Mutating a minibinder against a PhnB-like domain-containing protein

The starting design was a helical minibinder of 79 residues, set with its first and third helices against a PhnB-like domain-containing protein. All binding outcomes here were predictions drawn from modeled complexes, and neither they nor the structures were measured.

Target: MTLAKNTVCIWYDRDAEEAARFYSTVFPDTELKAVHRAPSDYPAGKAGDVLTVDFTVAGIPCIGLNGGPAFKHSEAFSFQIATEDQEETDRYWNAIVGNGGQESACGWCKDKWGINWQITPSTLTEAMAAGGEEAKRAFEAMMEMGKIDVARIDAARRG

Starting binder: SSAEARRSVTIAMELGFIVKIAGEEQAEAVLRFMEGIVELFGKSNVREVIASALEKLAKKDKKYSGEYKRLLEELRRKQ

Here is the predicted structure of the unmutated complex.
Amino acid sequence: MTLAKNTVCIWYDRDAEEAARFYSTVFPDTELKAVHRAPSDYPAGKAGDVLTVDFTVAGIPCIGLNGGPAFKHSEAFSFQIATEDQEETDRYWNAIVGNGGQESACGWCKDKWGINWQITPSTLTEAMAAGGEEAKRAFEAMMEMGKIDVARIDAARRG
Amino acid sequence: SSAEARRSVTIAMELGFIVKIAGEEQAEAVLRFMEGIVELFGKSNVREVIASALEKLAKKDKKYSGEYKRLLEELRRKQ
């Protein structure tokens, strides 16, 4: 057995399997790999309950831990997901927000379990790499958005 | 480079989020963060983005408006 050098461990109250299955319906290279059950009772559950879930998110190995209600997620961690166009941006954004999630500002949203996502179209990345007034105009357009509108970013880049 | 581009968009999205979402509870921490941003990135590709964020924070944050205006002046002197 070969383990990844780096695996992201994500705390869930009790829904790690549901979360992993959800992500697998949304992102490429994202799948549920294994479900492991508790060998004995623990504070948040009982022997036989799902304790950990091995999965990937866009190729990144993750473990979800059903650790109970002790910890909550914050904006201090996020997945930044690159997209190529509006269709891909809409697909990911609408899946997250439309399945118990919550939109925020400037390309940020939060999923049903409180994990933060940045859905980041390549045109925005290009605008910021260009710098100067192009970057400033794109930034100011983004400030008016939740989900990033690719056409509006493109228009802002042109001036 | 692609690493530089990623850093630039990351800073921009963080600044946008901070301006739109951070409230009174985070106000002092945001000020300290912006001081660092000006010092470390004031001559970078994102300097105009930083300026825009500072202008907006100066208008939004009654408590630290003067500090944000001072940071904006400092940024503009950096080139």

On the binder's first helix, Val9 and Met13 lay against the target around Thr120 and Leu124, while Glu14 and Phe17 met the target's Trp108. The binder's third helix ran along target residues Lys136, Phe139 and Glu140, and its loop residue Asn45 hydrogen-bonded to the target backbone. Each variant was made from the best design so far, the parent sequence.

1. With Val9Ser, Val19Ala and Ala53Val, the binder was predicted to bind much less strongly. The parent's Val9 had sat among target residues Thr120, Leu124, Thr125 and Met128, its Val19 on the target's Met143, and its Ala53 on the target's Phe139. No reliable pose emerged, so the loss could not be traced to any one of these nonpolar contacts.

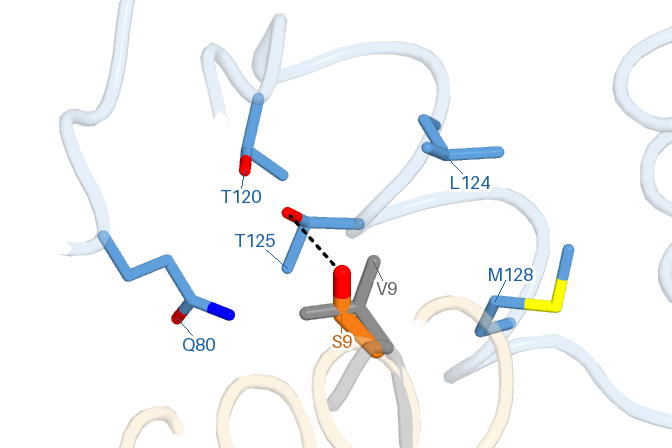
Val9Ser near target Thr120, Leu124, Thr125 and Met128, with the old side chain gray, the new one orange and target residues blue. In every panel, a dashed line is a polar contact in that particular model; some don't hold up in repeat predictions, and the text doesn't count them.

2. Relative to the parent sequence, Glu48Gln made the predicted interaction neither stronger nor weaker. The neutral amide removed a like-charge pairing with the target's Glu133 and hydrogen-bonded to that residue's backbone, but gave up packing on the target's Lys136. These effects may have canceled, and Glu48 stayed.

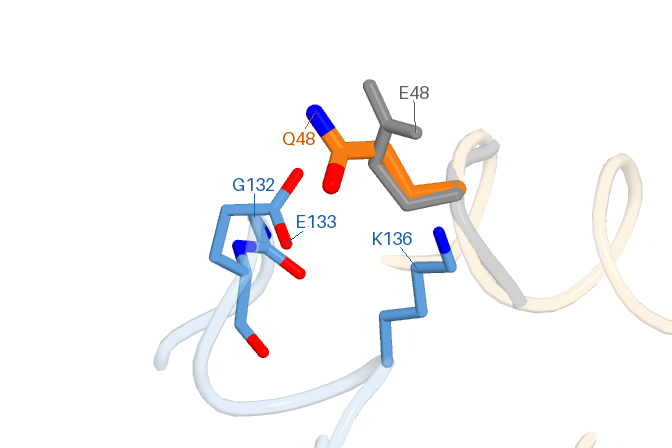
Glu48Gln beside target Gly132, Glu133 and Lys136.

3. The outcome of Arg6Gln was a predicted gain in binding. Arginine had only grazed the target's Gln80, whereas glutamine formed a hydrogen bond with it. Amides can both donate and accept such bonds, and that pairing plausibly helped here. This variant became the parent sequence.

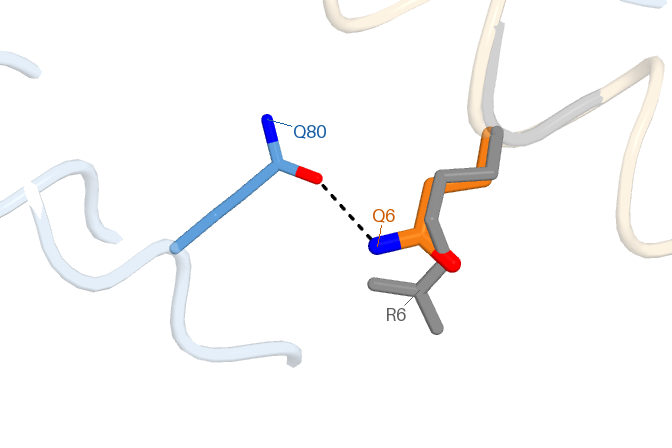
Arg6Gln beside target Gln80.

4. The variant carrying Ser8Asp, Met13Gln and Asn45Asp was modeled to bind less tightly than the parent sequence. Asp8 still rested on the target's Met128. Gln13 found hydrogen bonds to the target's Thr120 and Cys106 backbone but no longer packed on its Gly107 or Gln118. Asp45 lost the bonds to the target backbone at Met128 and Ala129, probably because a carboxylate cannot donate to carbonyls as asparagine can. The mutations could not be weighed separately.

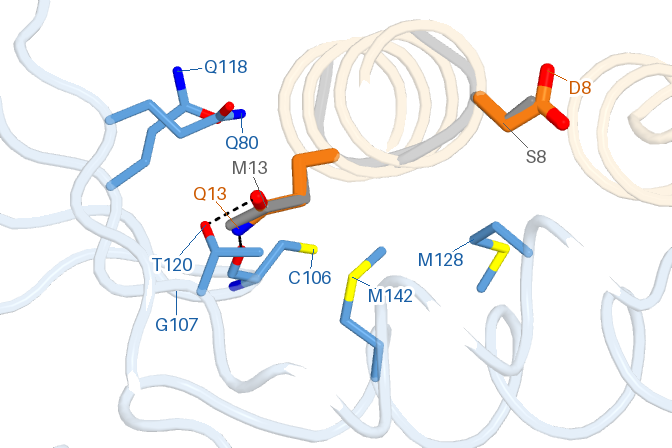
Met13Gln and Ser8Asp with target Cys106, Gly107, Gln118, Thr120 and Met128.

5. Versus the parent sequence, Met13Leu, Lys20Trp and Ser52Lys together were predicted to bind far worse. They replaced a methionine nestled against the target's Thr120 and Leu124, a lysine bonded to the target's Met143 backbone, and a serine bonded to the target's Glu140. The modeled placement was too uncertain to show which mattered.

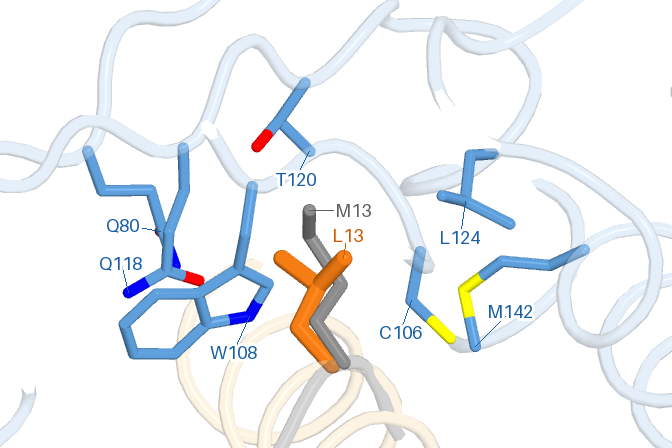
Met13Leu near target Trp108, Gln118, Thr120 and Leu124.

6. The variant with Glu14Ser, Phe17Leu and Lys56His showed improved predicted binding. Ser14 largely withdrew from the target's Trp108, while Leu17 kept the packing that phenylalanine had made on that residue and on the target's Glu75. His56 exchanged a salt bridge with the target's Glu140 for a hydrogen bond and stayed on the target's Met143. Smaller side chains may have fitted more easily, though the contacts did not explain the gain. All three mutations entered the parent sequence.

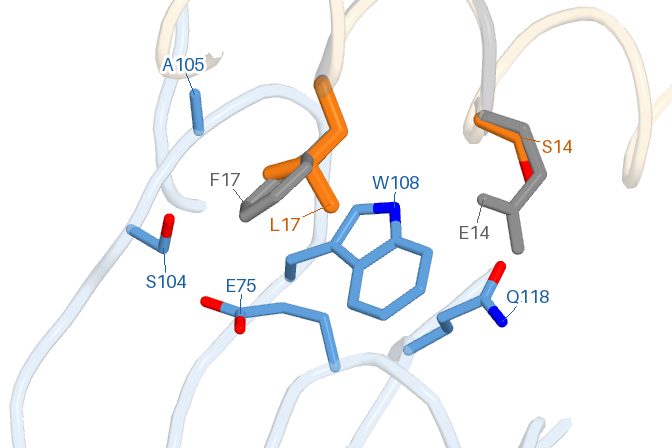
Phe17Leu and Glu14Ser near target Glu75 and Trp108.

7. Given Ser8Tyr, Lys20Ala and His56Arg, the binder was expected to bind less strongly. Tyr8 lay on the target's Met128, as serine had. Ala20 was too short to keep lysine's packing on the target's Ala105 or its bond to the target's Met143 backbone. Arg56, despite its positive charge, lost the bond to the target's Glu140. Either missing polar link could have contributed.

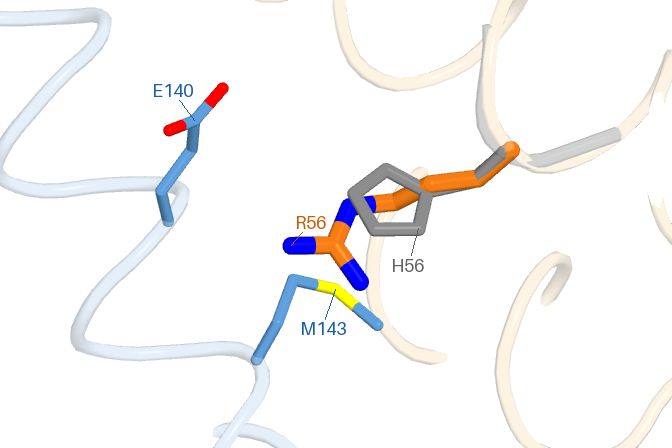
His56Arg with target Glu140 and Met143.

8. Against the parent sequence, Val9Asp, Ile21Gln and Asn45Val made the computed interaction much weaker. Asp9 hydrogen-bonded to the target's Gln80 and Thr125 but left its Leu124, and the binder's Gln6 lost its own bond to Gln80. Gln21 gained a bond to the target's Ser104, while nonpolar Val45 could not reproduce asparagine's bonds to the target backbone. The new hydrogen bonds apparently did not repay those losses and the likely cost of tucking a charge into the interface.

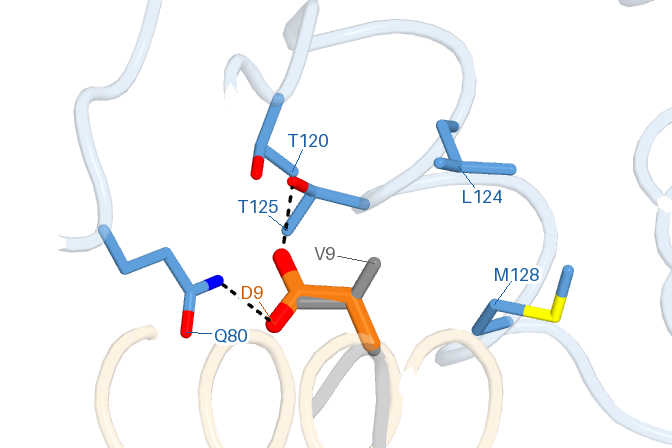
Val9Asp among target Gln80, Thr120, Leu124, Thr125 and Met128.

9. Met13Phe, made alone, resulted in a large predicted loss of binding. The ring reached the target's Cys106 and Met142 but lost its Gln118, and the binder's Val9 came away from the target's Thr120. Since phenylalanine is also hydrophobic, shape was the likely problem: a flexible methionine can follow a surface that a rigid ring cannot.

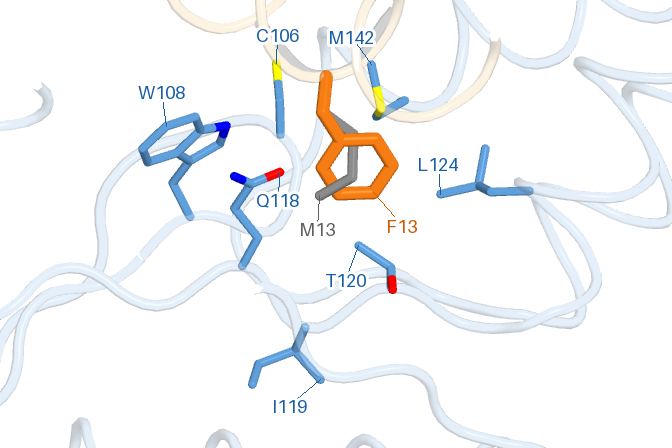
Met13Phe among target Cys106, Trp108, Gln118, Thr120, Leu124 and Met142.

10. With Ser8Gly, Met13Leu and Leu17Tyr, the modeled complex held together far less tightly than the parent's. Gly8 had no lasting contact, while Tyr17 added hydrogen bonds to the target's Glu75 and Ser104. Leu13 packed only on the target's Leu124 and Met128, and its backbone bond to the target's Trp108 was gone. The binder's Gln6 and Val9 also lost contacts. This suggested that the first helix had shifted, perhaps because branched leucine lacked methionine's reach, though that mutation was not isolated.

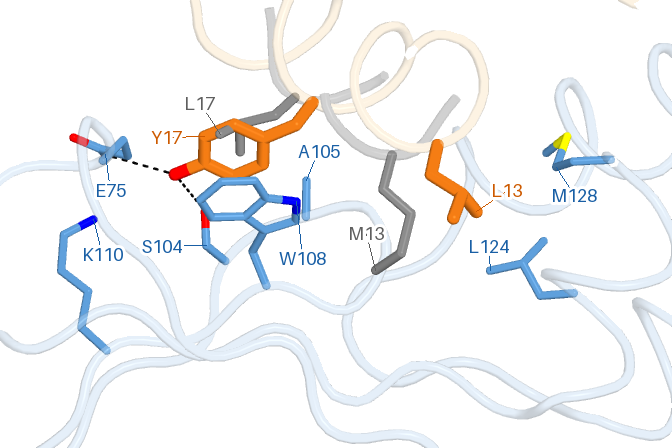
Met13Leu and Leu17Tyr with target Glu75, Ser104, Trp108, Leu124 and Met128.

11. Compared with the parent sequence, Val9Gln was predicted to bind far worse. Glutamine hydrogen-bonded to both the side chain and backbone of the target's Thr125, but abandoned the target's Leu124 and Met128. As a single mutation, it argued that this site needed compact, nonpolar packing, a reading that also fitted the serine and aspartate variants.

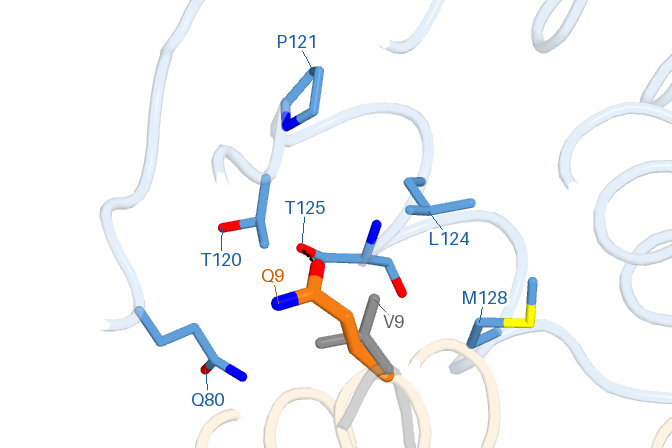
Val9Gln among target Thr120, Leu124, Thr125 and Met128.

12. The Ala12Ile, Asn45His and Ser52Leu variant showed sharply reduced predicted binding. Ile12 extended from the target's Met128 to its Phe139. His45 kept the bond to the target's Met128 backbone and added one to Gly132, but lost the one to Ala129. Leu52 packed against the target's Glu140 where serine had bonded to it, and the binder's His56 lost its Glu140 bond too. Crowding and a carboxylate deprived of partners were both possible causes.

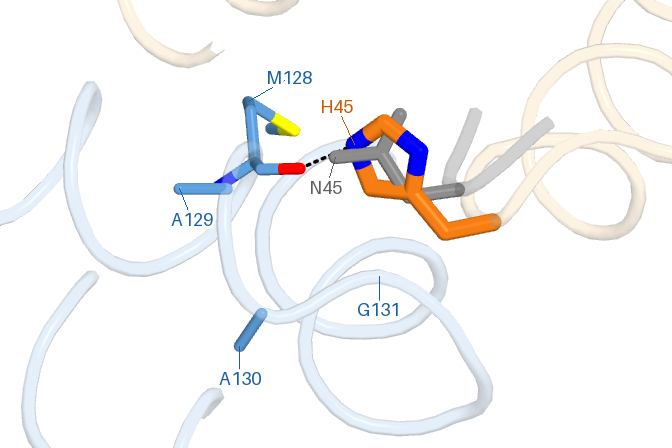
Asn45His beside target Met128, Ala129, Ala130 and Gly131.

13. With Ala5Lys, Ala12Gly and Leu17Tyr, the binder was predicted to bind about as strongly as before. Lys5 made a salt bridge to the target's Glu126 and Tyr17 a hydrogen bond to the target's Glu75, while Gly12 gave up alanine's packing on the target's Met128. Gains and losses may have balanced, and the parent sequence stayed. Tyr17 was tolerable here, which made it a less likely cause of the drop in variant 10.

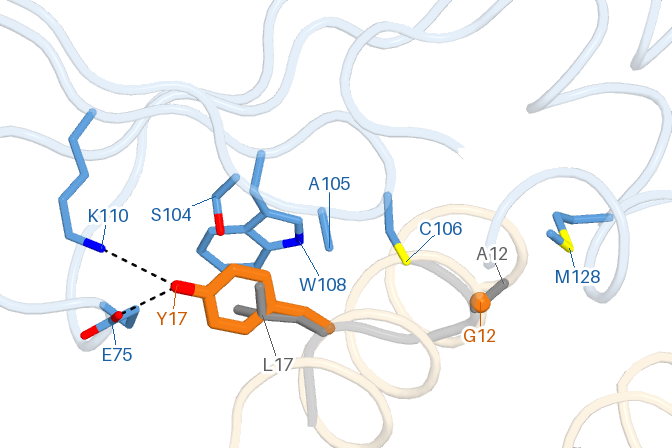
Leu17Tyr and Ala12Gly with target Glu75, Trp108 and Met128.

14. Ala5Gly left the modeled interaction neither stronger nor weaker than the parent's. Both alanine and glycine merely brushed the target's Thr125 and Ala129, so the methyl group seemed to contribute little. Ala5 was retained.

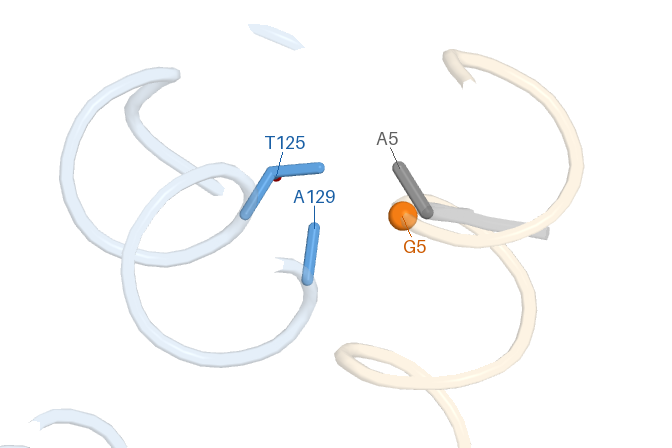
Ala5Gly near target Thr125 and Ala129.

15. The outcome of Ala12Asp was a large loss of predicted binding. Aspartate still touched the target's Met128 and now reached its Met142, but gained no polar partner. Stripping water from a carboxylate to place it between methionines was probably costly. Together with the glycine and isoleucine variants, this pointed to a site for small, uncharged residues.

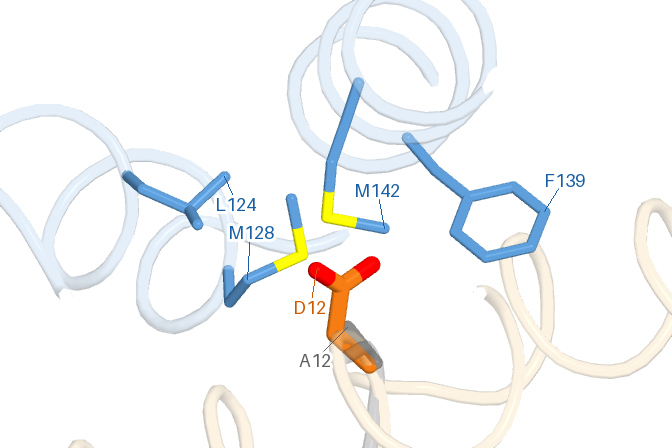
Ala12Asp among target Leu124, Met128, Phe139 and Met142.

16. The variant combining Gln6Arg, Arg32Glu and Leu40Gln was computed to bind more tightly than the parent sequence. Restoring Arg6 gave up the hydrogen bond to the target's Gln80, and positions 32 and 40, on the binder's second helix, made no sustained target contact before or after. The contacts therefore did not explain the gain. Since the same reversal undid an earlier improvement, the distant mutations may have acted through the binder's fold or overall charge. All three were carried forward.

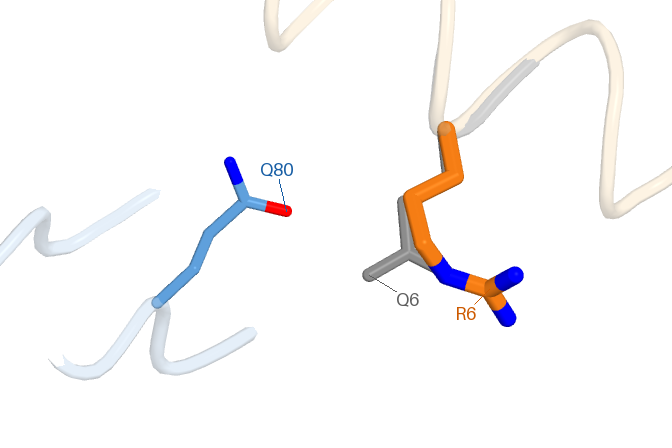
Gln6Arg beside target Gln80.

17. Versus the parent sequence, Ser8Tyr, Ile21Met and Glu48Lys together were predicted to bind worse. Lys48 formed a salt bridge with the target's Glu133, Met21 remained at the fringe, and Tyr8 lay on the target's Met128. The binder's Asn45 lost its bond to the Met128 backbone, as it had in variant 7, which also carried Tyr8. The bulky ring may have disturbed that region, but it was never tested alone.

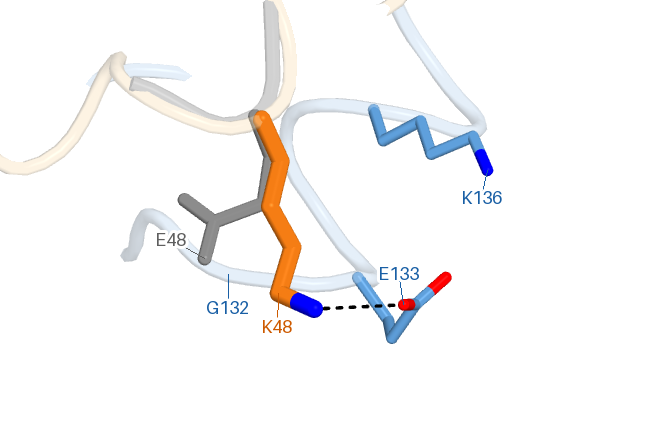
Glu48Lys beside target Gly132, Glu133 and Lys136.

The best design overall was variant 16, with a confidently modeled interface and much stronger predicted binding than the start. It differed from the start by Glu14Ser, Phe17Leu, Arg32Glu, Leu40Gln and Lys56His.

Final binder: SSAEARRSVTIAMSLGLIVKIAGEEQAEAVLEFMEGIVEQFGKSNVREVIASALEHLAKKDKKYSGEYKRLLEELRRKQ

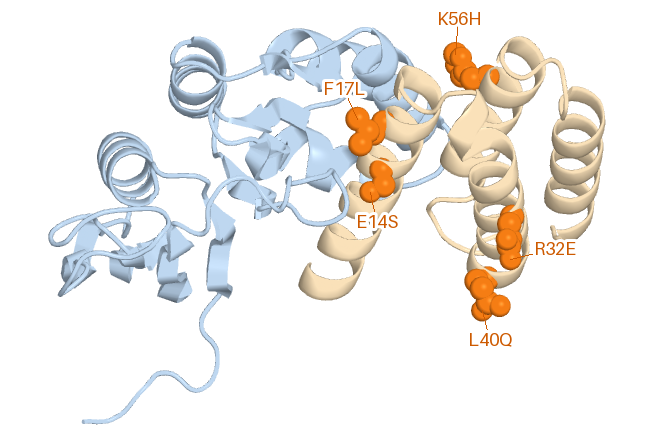
The final complex, with the target pale blue, the binder pale orange and side chains that differ from the start as orange spheres.

The predictions favored a closely fitted nonpolar core on the binder's first helix, facing the target's Thr120, Leu124 and Met128. It called for a compact valine at binder position 9, a small uncharged residue at 12 and a flexible methionine at 13. Single mutations argued most clearly against a polar side chain at 9, an acid at 12 and an aromatic ring at 13, even when they brought new contacts.

Around that core, the favored binder kept Leu15, Val49 and Ala53 on the target's Phe139, Val19 on its Met143 and Leu17 on its Trp108. On weaker evidence from combined mutations, the predictions also favored a small residue at binder position 8, Lys20 and Asn45 bonding to the target backbone, and Ser52 and His56 bonding to the target's Glu140. Binder positions 5 and 48 were more forgiving, and adding a salt bridge at either did not yield a variant with better predicted binding.